Sequence changes in a 94-residue minibinder against a phosphatase-like domain

The target is the beta-lactamase hydrolase-like protein phosphatase-like domain-containing protein from Sphingomonadales, and the binder is a 94-residue minibinder.

Target sequence: MNRFKRLNSEIAVSPQLSVEDVKEAARQGFRYIINNRPDGESPNQPAGSVIEAAAKEEGLGYIAIPVRAGGLDEKAVVAMAETLKKADKPILAYCFSGTRSAFLWALASAATGESEADILFAEAANAGYDLSPIMALVDSLSESAQAK

Starting binder, the first working design: ELERLRRLLERAARFAESKGKFSKAAAEEFLKAFRKIKSLSELAYAFYWFAFYFYDQNGDDDEELTRMFRKLASKFAPFSERFLKRLAERARDR

The predicted pose of the binder on its target:
């Protein structure tokens, strides 16, 4: 069955992609790949450069916005927000299980004021991703973005 | 209070490591990052980044660790507002 879990019409998330998954994403009409996984997390993990080359071969855009252990850079949320706004849709974002991609999508979407927190939580849940661990953060960020 | 909450995060990372839920290398990177932090709002952000990484690797099937993360979230909630406003402003400026 399809490993690409649609959050909404513009973005899906996925566990680690293979080269064959990139070809399938292109066949399904995806236009852009976001890689949220740092290289070297697992011994058999395809390098981001391998996935980038596969994406390019298929005419897809690609960006790496890695979520690293110990990485505390607001820049990842900002880069995700910019990419969600500007990239050709639909987008496919991936990491180890898709959870970091879904979390980062939720934070970035809330930060821009593009979606209300309740909608983000529902979309993630329908895709099989539980935002409970960051729900208070997403709620507060959405309120801050919309209030002013 | 910064030092108390920092130590609490450090213990959480070591506890997750001891249960086999983090690699030693991942735990050490978080500990290194927590030690450099100088404000409560930045430490709150570090907690959420730690939670991101943890749940992507492990899910939520350890009740003791899940309860620990929820307790930590409540402790950091008061310090999140300023950080969130900055983050929203930067996301819009791009």
């Amino acid at each position: 069955m399809n490993r690409f879990k649609r959050l909404n019409s513009e973005i899906a998330v996925s566990p680690q992609l293979s080269v064959e998954d990139v070809k399938e994403a292109a066949r399904q009409g995806f236009r852009y790949i976001i890689n949220n996984r740092p290289d070297g997390e697992s011994p058999n993990q395809p390098a981001g450069s391998v996935i980038e080359a596969a994406a390019k071969e298929e005419g897809l855009g690609y960006i790496a916005i890695p979520v690293r252990a110990g990485g505390l850079d607001e820049k990842a949320v900002v880069a995700m927000a910019e990419t969600l706004k500007k990239a050709d849709k639909p987008i496919l974002a991936y990491c180890f299980s898709g959870t970091r991609s879904a979390f980062l999508w939720a934070l970035a979407s809330a930060a821009t004021g593009e979606s209300e927190a309740d909608i983000l939580f529902a979309e993630a849940a329908n895709a099989g991703y539980d935002l409970s661990p960051i729900m208070a953060l997403v709620d507060s960020l959405s309120e801050s973005a919309q209030a002013k | 209070e910064l030092e108390r909450l920092r130590r609490l995060l450090e213990r959480a990372a070591r506890f997750a490591e001891s249960k086999g839920k983090f690699s030693k290398a991942a735990a050490e990177e978080f500990l290194k990052a927590f030690r450099k932090i100088k404000s409560l709002s930045e430490l709150a952000y570090a907690f959420y980044w730690f939670a991101f990484y943890f749940y992507d690797q492990n899910g939520d099937d350890d009740e003791e660790l899940t309860r620990m993360f929820r307790k930590l979230a409540s402790k950091f909630a008061p310090f999140s507002e300023r950080f969130l406003k900055r983050l929203a402003e930067r996301a819009r400026d791009r």

The structures here are computed, and so is every outcome: each variant was judged by how a structure prediction model scored its interface beside that of the working design, and nothing was measured in a lab.

1. The first variant paired Gln57→Glu with Phe83→Val. Gln57, on the binder's third helix, made only slight contact with the target's Glu41, Phe96 and Arg100. Phe83, on the fourth helix, lay against the target's Glu74. With both mutations in place, the binder was predicted to underperform the working design, so the starting sequence stayed. The model gave no reliable placement for either new side chain, so the contacts can't explain the drop. One possible factor is that Gln57→Glu put a negative charge near the target's Glu41, though Arg100 is also close by. The pair doesn't show which mutation mattered.

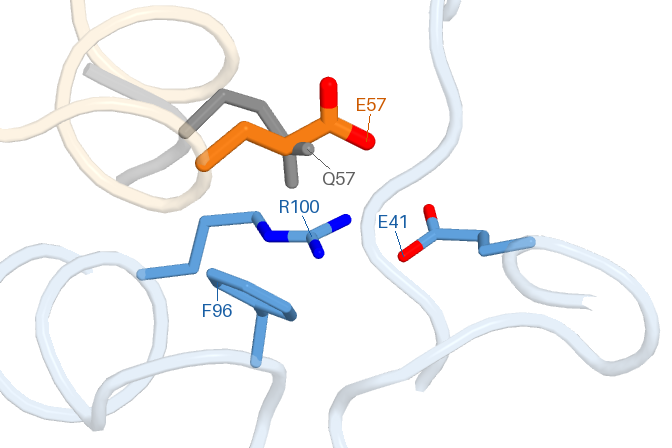
Gln57→Glu in close-up, with the old side chain in gray, the new one in orange and the target's Glu41, Phe96 and Arg100 in blue. The close-ups each come from a single predicted structure, whose polar contacts are dashed; the discussion ignores those that don't recur across predictions.

2. Next came Leu84→Phe with Lys85→Arg, neighbors on the fourth helix. Leu84 sat against the target's Leu137, Ser140 and Leu141, while Lys85 only grazed Ser144. Checked in silico, the pair looked like a wash, and the working design was kept. Phe84 still touched Leu137 and Leu141 but no longer Ser140, and Arg85 grazed Ser144 just as the lysine had. That fits the result: one greasy side chain replaced another, and one positive charge replaced another.

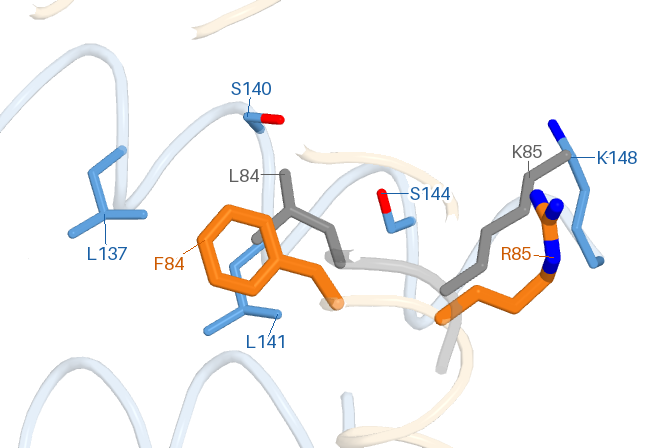
Leu84→Phe and Lys85→Arg beside the target's Leu137, Ser140, Leu141, Ser144 and Lys148.

3. This variant combined Phe52→Tyr on helix 3 with Arg86→Tyr on helix 4. Phe52 was buried against the target's Phe103, Leu107 and Ile134, and Arg86 formed a salt bridge with the target's Glu74. Carrying both, the binder was predicted to bind about like the working design, which therefore stayed unchanged. Tyr52 kept Phe103 and Ile134, added Leu131 and Pro133, and hydrogen-bonded to the backbone of the target's Asp130. Tyr86 found no lasting partner, and the binder's Tyr45 lost its hydrogen bond to the backbone of Asp73. Perhaps the gains around position 52 offset the lost salt bridge, but the pair can't prove it.

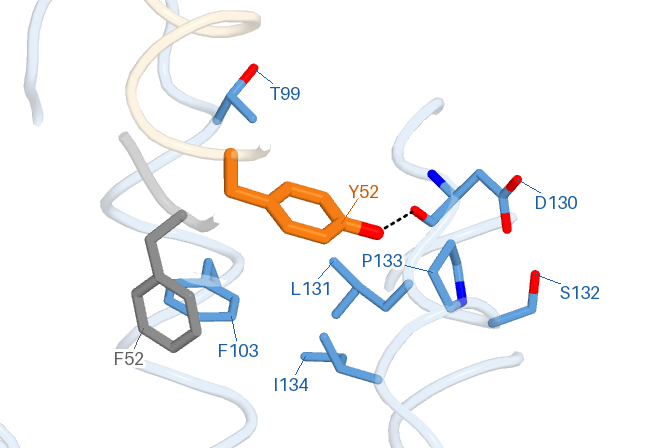
Phe52→Tyr with the target's Thr99, Phe103, Asp130, Leu131, Ser132, Pro133 and Ile134.

4. Ala33→Ile was then tried together with Arg86→Ile. Ala33, on the second helix, nestled against the target's Gly70 and Leu72, and Arg86 again held its salt bridge to Glu74. When the two were introduced into the working design, predicted binding declined, and neither was carried forward. No dependable position came out for either isoleucine. An uncharged side chain can't keep a salt bridge, which may have contributed, but the bulkier residue at 33 is an equally open suspect.

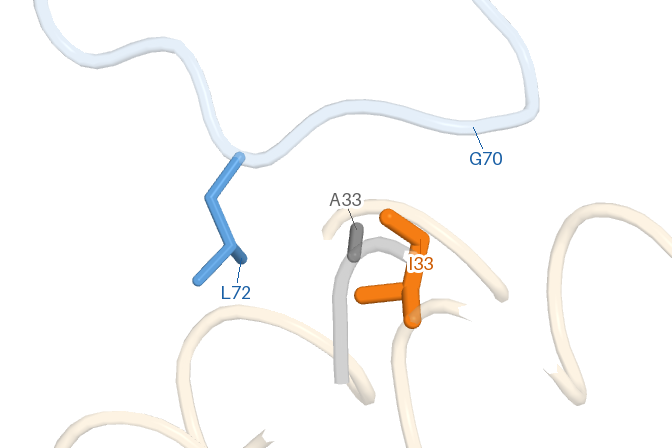
Ala33→Ile next to the target's Gly70 and Leu72.

5. Here Phe30→Ser on helix 2 was joined by Arg92→Gln on helix 4. Phe30 rested on the target's Ala69 and Gly70, and Arg92 hydrogen-bonded to the backbone of Ala145. According to the structural model, the pair left binding to the target essentially unaffected, so the working design didn't change. Ser30 kept only a faint touch on Ala69 and Gly70. Gln92 hydrogen-bonded to the backbone of the target's Ala111, Thr112 and Ala145. A plausible reading is that the extra polar contacts at 92 made up for the greasy contact lost at 30.

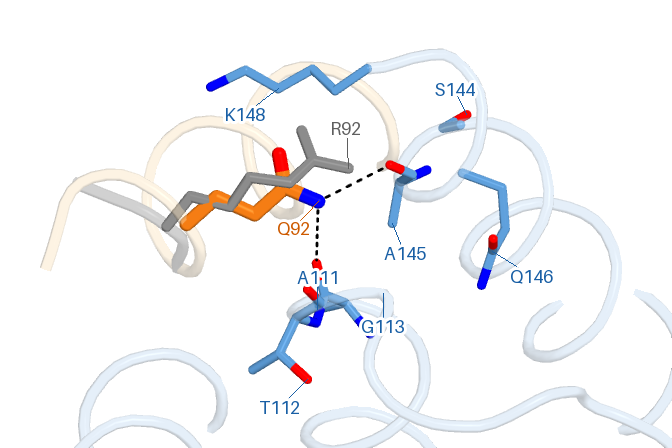
Arg92→Gln with the target's Ala111, Thr112, Gly113, Ser144, Ala145, Gln146 and Lys148.

6. Phe52→Met came with Lys85→Arg. Phe52 still faced the target's Phe103, Leu107 and Ile134, and Lys85 still only grazed Ser144. With these two changes made, the binder was expected to bind the target better, and both entered the working design. Met52 lay against Phe103 and Leu104, while Arg85 just brushed Lys148. Elsewhere, the binder's Tyr45 reached Val77 and its Arg70 hydrogen-bonded to the target's Ser132. Methionine is flexible and nonpolar, so it may have suited this greasy patch, but its partner mutation can't be ruled out as a contributor.

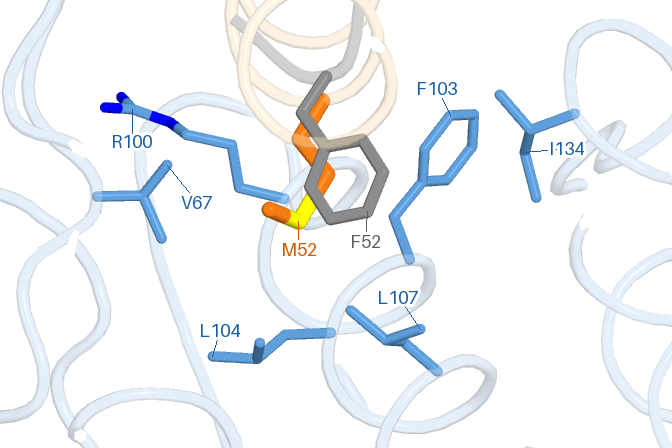
Phe52→Met among the target's Val67, Arg100, Phe103, Leu104, Leu107 and Ile134.

7. Ala46→Tyr and Asp56→Gln, both on helix 3, went in together. Ala46 sat on the target's Leu72. Asp56 was far busier: it had a salt bridge with Arg100, hydrogen bonds to the side chain of Ser97 and to the backbone of Phe96, Ser97 and Thr99, and contact with Cys95. With both in place, the binder was predicted to underperform the working design by a wide margin, and both were dropped. Neither new side chain could be placed with any confidence. Glutamine has no charge to pair with Arg100, a likely part of the loss, though the much larger residue at 46 may share the blame.

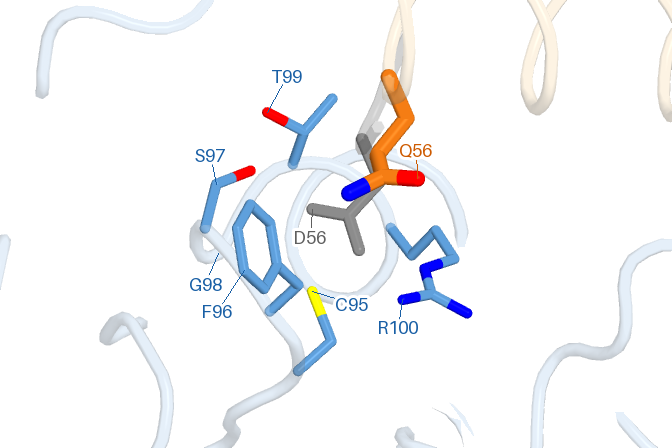
Asp56→Gln surrounded by the target's Cys95, Phe96, Ser97, Gly98, Thr99 and Arg100.

8. Two alanines changed next: Ala51→Lys on helix 3 and Ala88→Val on helix 4. Ala51 made marginal contact with the target's Phe103 and Ile134, and Ala88 had no steady contact in the working design. Checked in silico, the pair looked like a large binder upgrade, and both were carried forward. Lys51 hydrogen-bonded to the backbone of the target's Pro133 and lay against that residue, while Val88 settled on Ser144 and Ala145. Longer or bulkier side chains probably filled space the alanines had left unused, but how the gain divides between them is unknown.

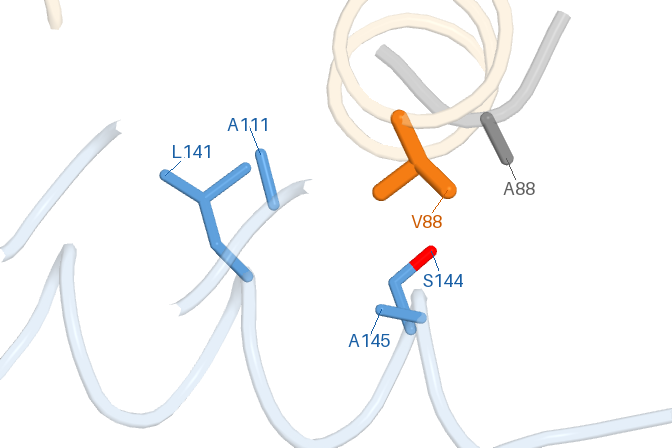
Ala88→Val near the target's Ala111, Leu141, Ser144 and Ala145, with the old binder laid onto the new pose.

9. Arg90→Glu was tested by itself. Arg90, on helix 4, formed a salt bridge with the target's Glu74 and also leaned on Val78. Carrying this mutation, the binder was predicted to bind much worse than the working design, so the arginine stayed. Glu90 kept only a glancing touch on Val78. Some neighbors shifted too, with Met52 trading Leu104 for Arg100. The likely reason is charge: a salt bridge was replaced by two negative residues near each other.

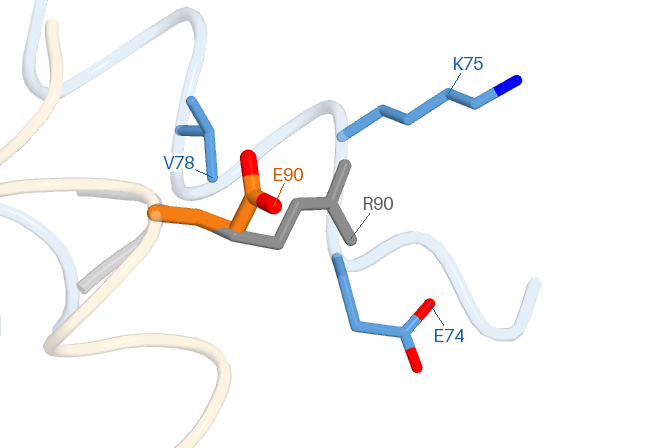
Arg90→Glu with the target's Glu74, Lys75 and Val78.

10. Ala46→Leu was also tried alone. Ala46 was still sitting on the target's Leu72. When leucine was introduced into the working design, predicted binding fell sharply, and the alanine was retained. Leu46 actually touched more of the target, adding Gly70 to Leu72, while the binder's Tyr48 let go of Ala136. The listed contacts don't account for so large a drop. Leucine's extra bulk may have been hard to accommodate here.

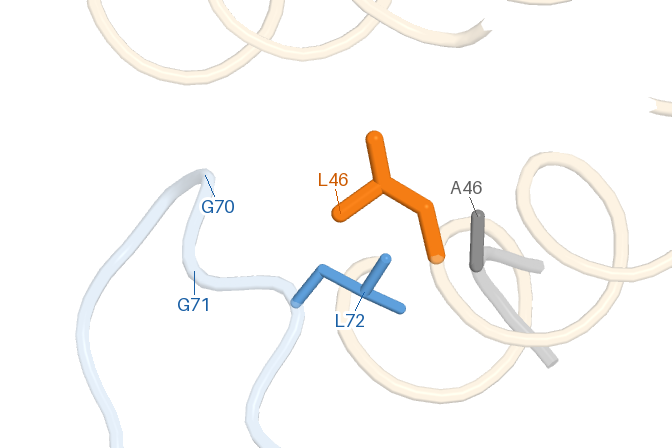
Ala46→Leu with the target's Gly70, Gly71 and Leu72.

11. Position 46 came up again, as Ala46→Phe together with Arg90→Asn. The old residues were the alanine on Leu72 and the arginine bridging to Glu74 and leaning on Val78. According to the structural model, the pair strongly decreased binding to the target, and the working design stood. Phe46 spread over the target's Gly70, Gly71 and Leu72. Asn90 hydrogen-bonded to Glu74 but, being uncharged, couldn't replace the salt bridge. Both that loss and the added bulk at 46 are reasonable suspects, and this variant doesn't separate them.

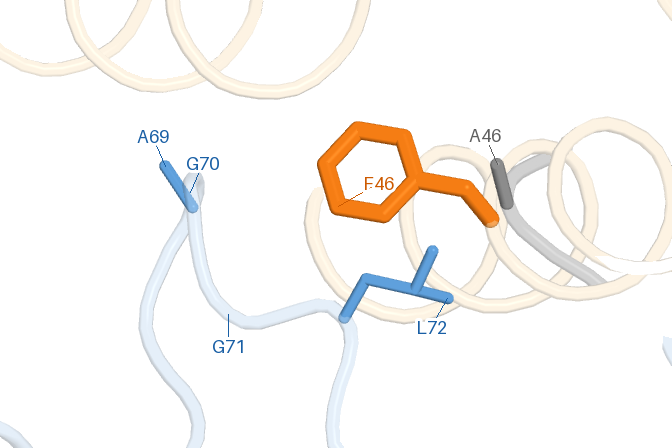
Ala46→Phe over the target's Ala69, Gly70, Gly71 and Leu72.

12. Ala33→Ser was a single, small change. In the working design, Ala33 rested on the target's Gly70. With serine there, the binder was expected to bind the target about equally well, and the alanine was kept. Ser33 touched Leu72 instead of Gly70. Nearby, the binder's Phe22 picked up Ala69, Glu29 moved from Ala69 to Gly70, and Phe30 lost Gly70. Serine is nearly as small as alanine, which probably explains why so little changed overall.

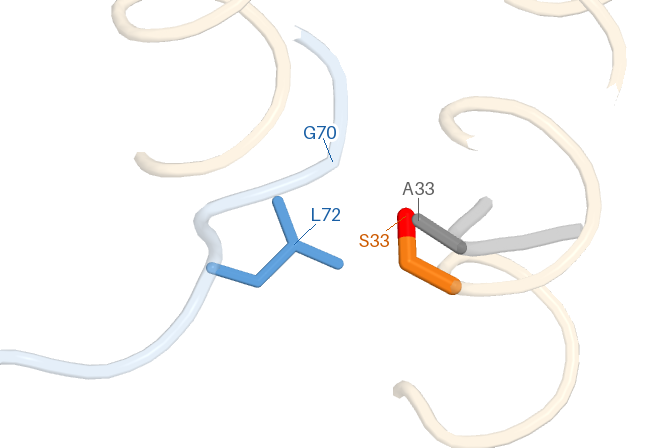
Ala33→Ser beside the target's Gly70 and Leu72.

13. Tyr45→Phe on helix 3 was paired with Leu84→Ala on helix 4. Tyr45 lay against the target's Leu72 and Leu137, and Leu84 against Ser140 and Leu141. With both in place, the binder was predicted to outperform the working design, and both were adopted. Phe45 contacted Leu72, Asp73 and Glu74, while the much smaller Ala84 still reached Ser140 and Leu141. The binder's Val88 also gained Leu141. Position 45 evidently didn't need its hydroxyl in this setting, but the improvement can't be assigned to either mutation.

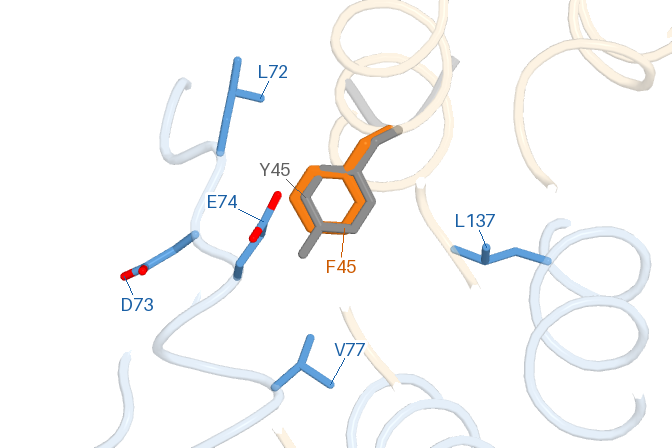
Tyr45→Phe with the target's Leu72, Asp73, Glu74, Val77 and Leu137.

14. Ser80→Val stood alone. Ser80, on helix 4, hydrogen-bonded to the target's Ser140. Checked in silico, the change looked like a binder upgrade, and valine joined the working design. Val80 gave up the hydrogen bond and lay against Leu137 instead. Since nothing else was mutated, the predicted gain belongs to this substitution, and the likely reason is that a nonpolar side chain suits a leucine better than a polar one does.

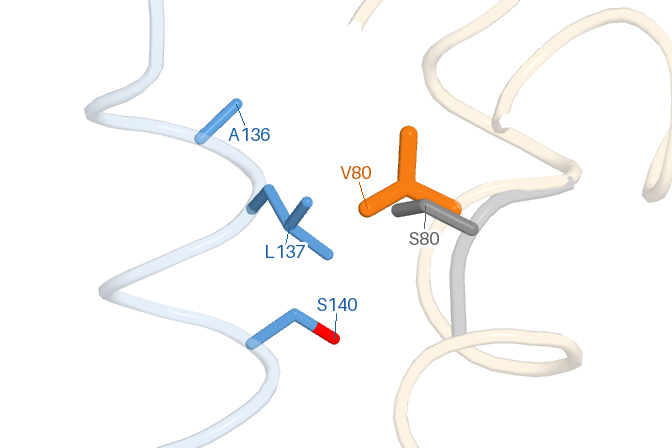
Ser80→Val with the target's Ala136, Leu137 and Ser140.

15. Phe79→Tyr and Phe83→Val, both on helix 4, were made together. Phe79 had no steady contact with the target, while Phe83 now lay against Leu137. Carrying both, the binder was predicted to bind better than the working design, and both were kept. Tyr79 still had no steady target contact, and Val83 held on to Leu137. Around them, the binder's Phe30 reached Leu72, Phe45 reached Val77 and Met52 reached Val67, while Val88 lost Leu141. These wider shifts may matter more than the two mutated residues' own contacts, which barely explain the gain.

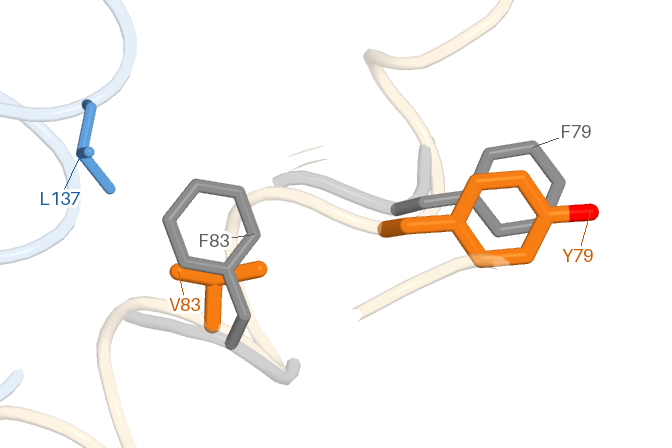
Phe83→Val and Phe79→Tyr near the target's Leu137.

That last variant was the overall best, predicted to be far better than the starting design, with a confidently modelled interface.

Final binder: ELERLRRLLERAARFAESKGKFSKAAAEEFLKAFRKIKSLSELAFAFYWFKMYFYDQNGDDDEELTRMFRKLASKFAPYVERVARRLVERARDR

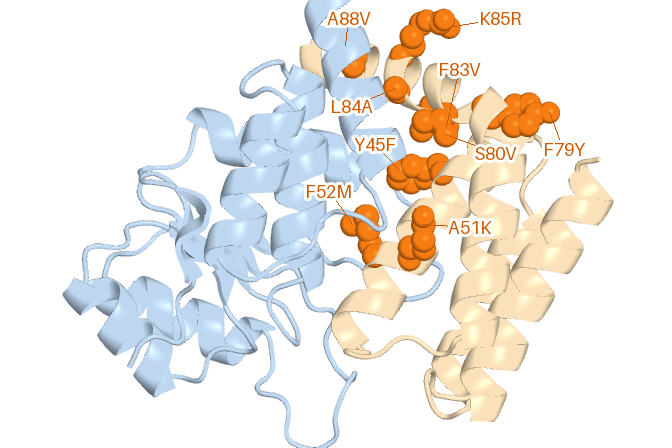
The whole final complex, with the target in pale blue, the binder in pale orange and the side chains that differ from the start as orange spheres.

So what does this target seem to want? The predictions favor a positive charge at binder position 90, facing the target's Glu74; reversing it alone was very costly. Arg86 bridges to the same glutamate, but its value is less certain: losing it coincided with no change in one pair and a decline in another. Asp56 is worth keeping for Arg100 and the loop around Ser97, although its only replacement was tested alongside a change at 46.

Keep position 46 small. Leucine alone was strongly unfavorable there, and tyrosine and phenylalanine also fared badly in pairs. At 33, serine was tolerated, while isoleucine appeared only in a losing pair.

Along the greasy surface, the predictions favor nonpolar side chains of fitting size: valine at 80 facing Leu137, most clearly, and probably methionine at 52 near Phe103 and phenylalanine at 45 near Leu72. Lys51 and Val88 look valuable together, reaching Pro133 and the Ser144–Ala145 stretch. Bigger isn't automatically better: alanine at 84 was part of an improvement, whereas phenylalanine there was part of a neutral pair. Valine at 83 lost in one pairing and won in another, so judge it in context. Above all, avoid negative charge facing Glu74 and bulk at position 46.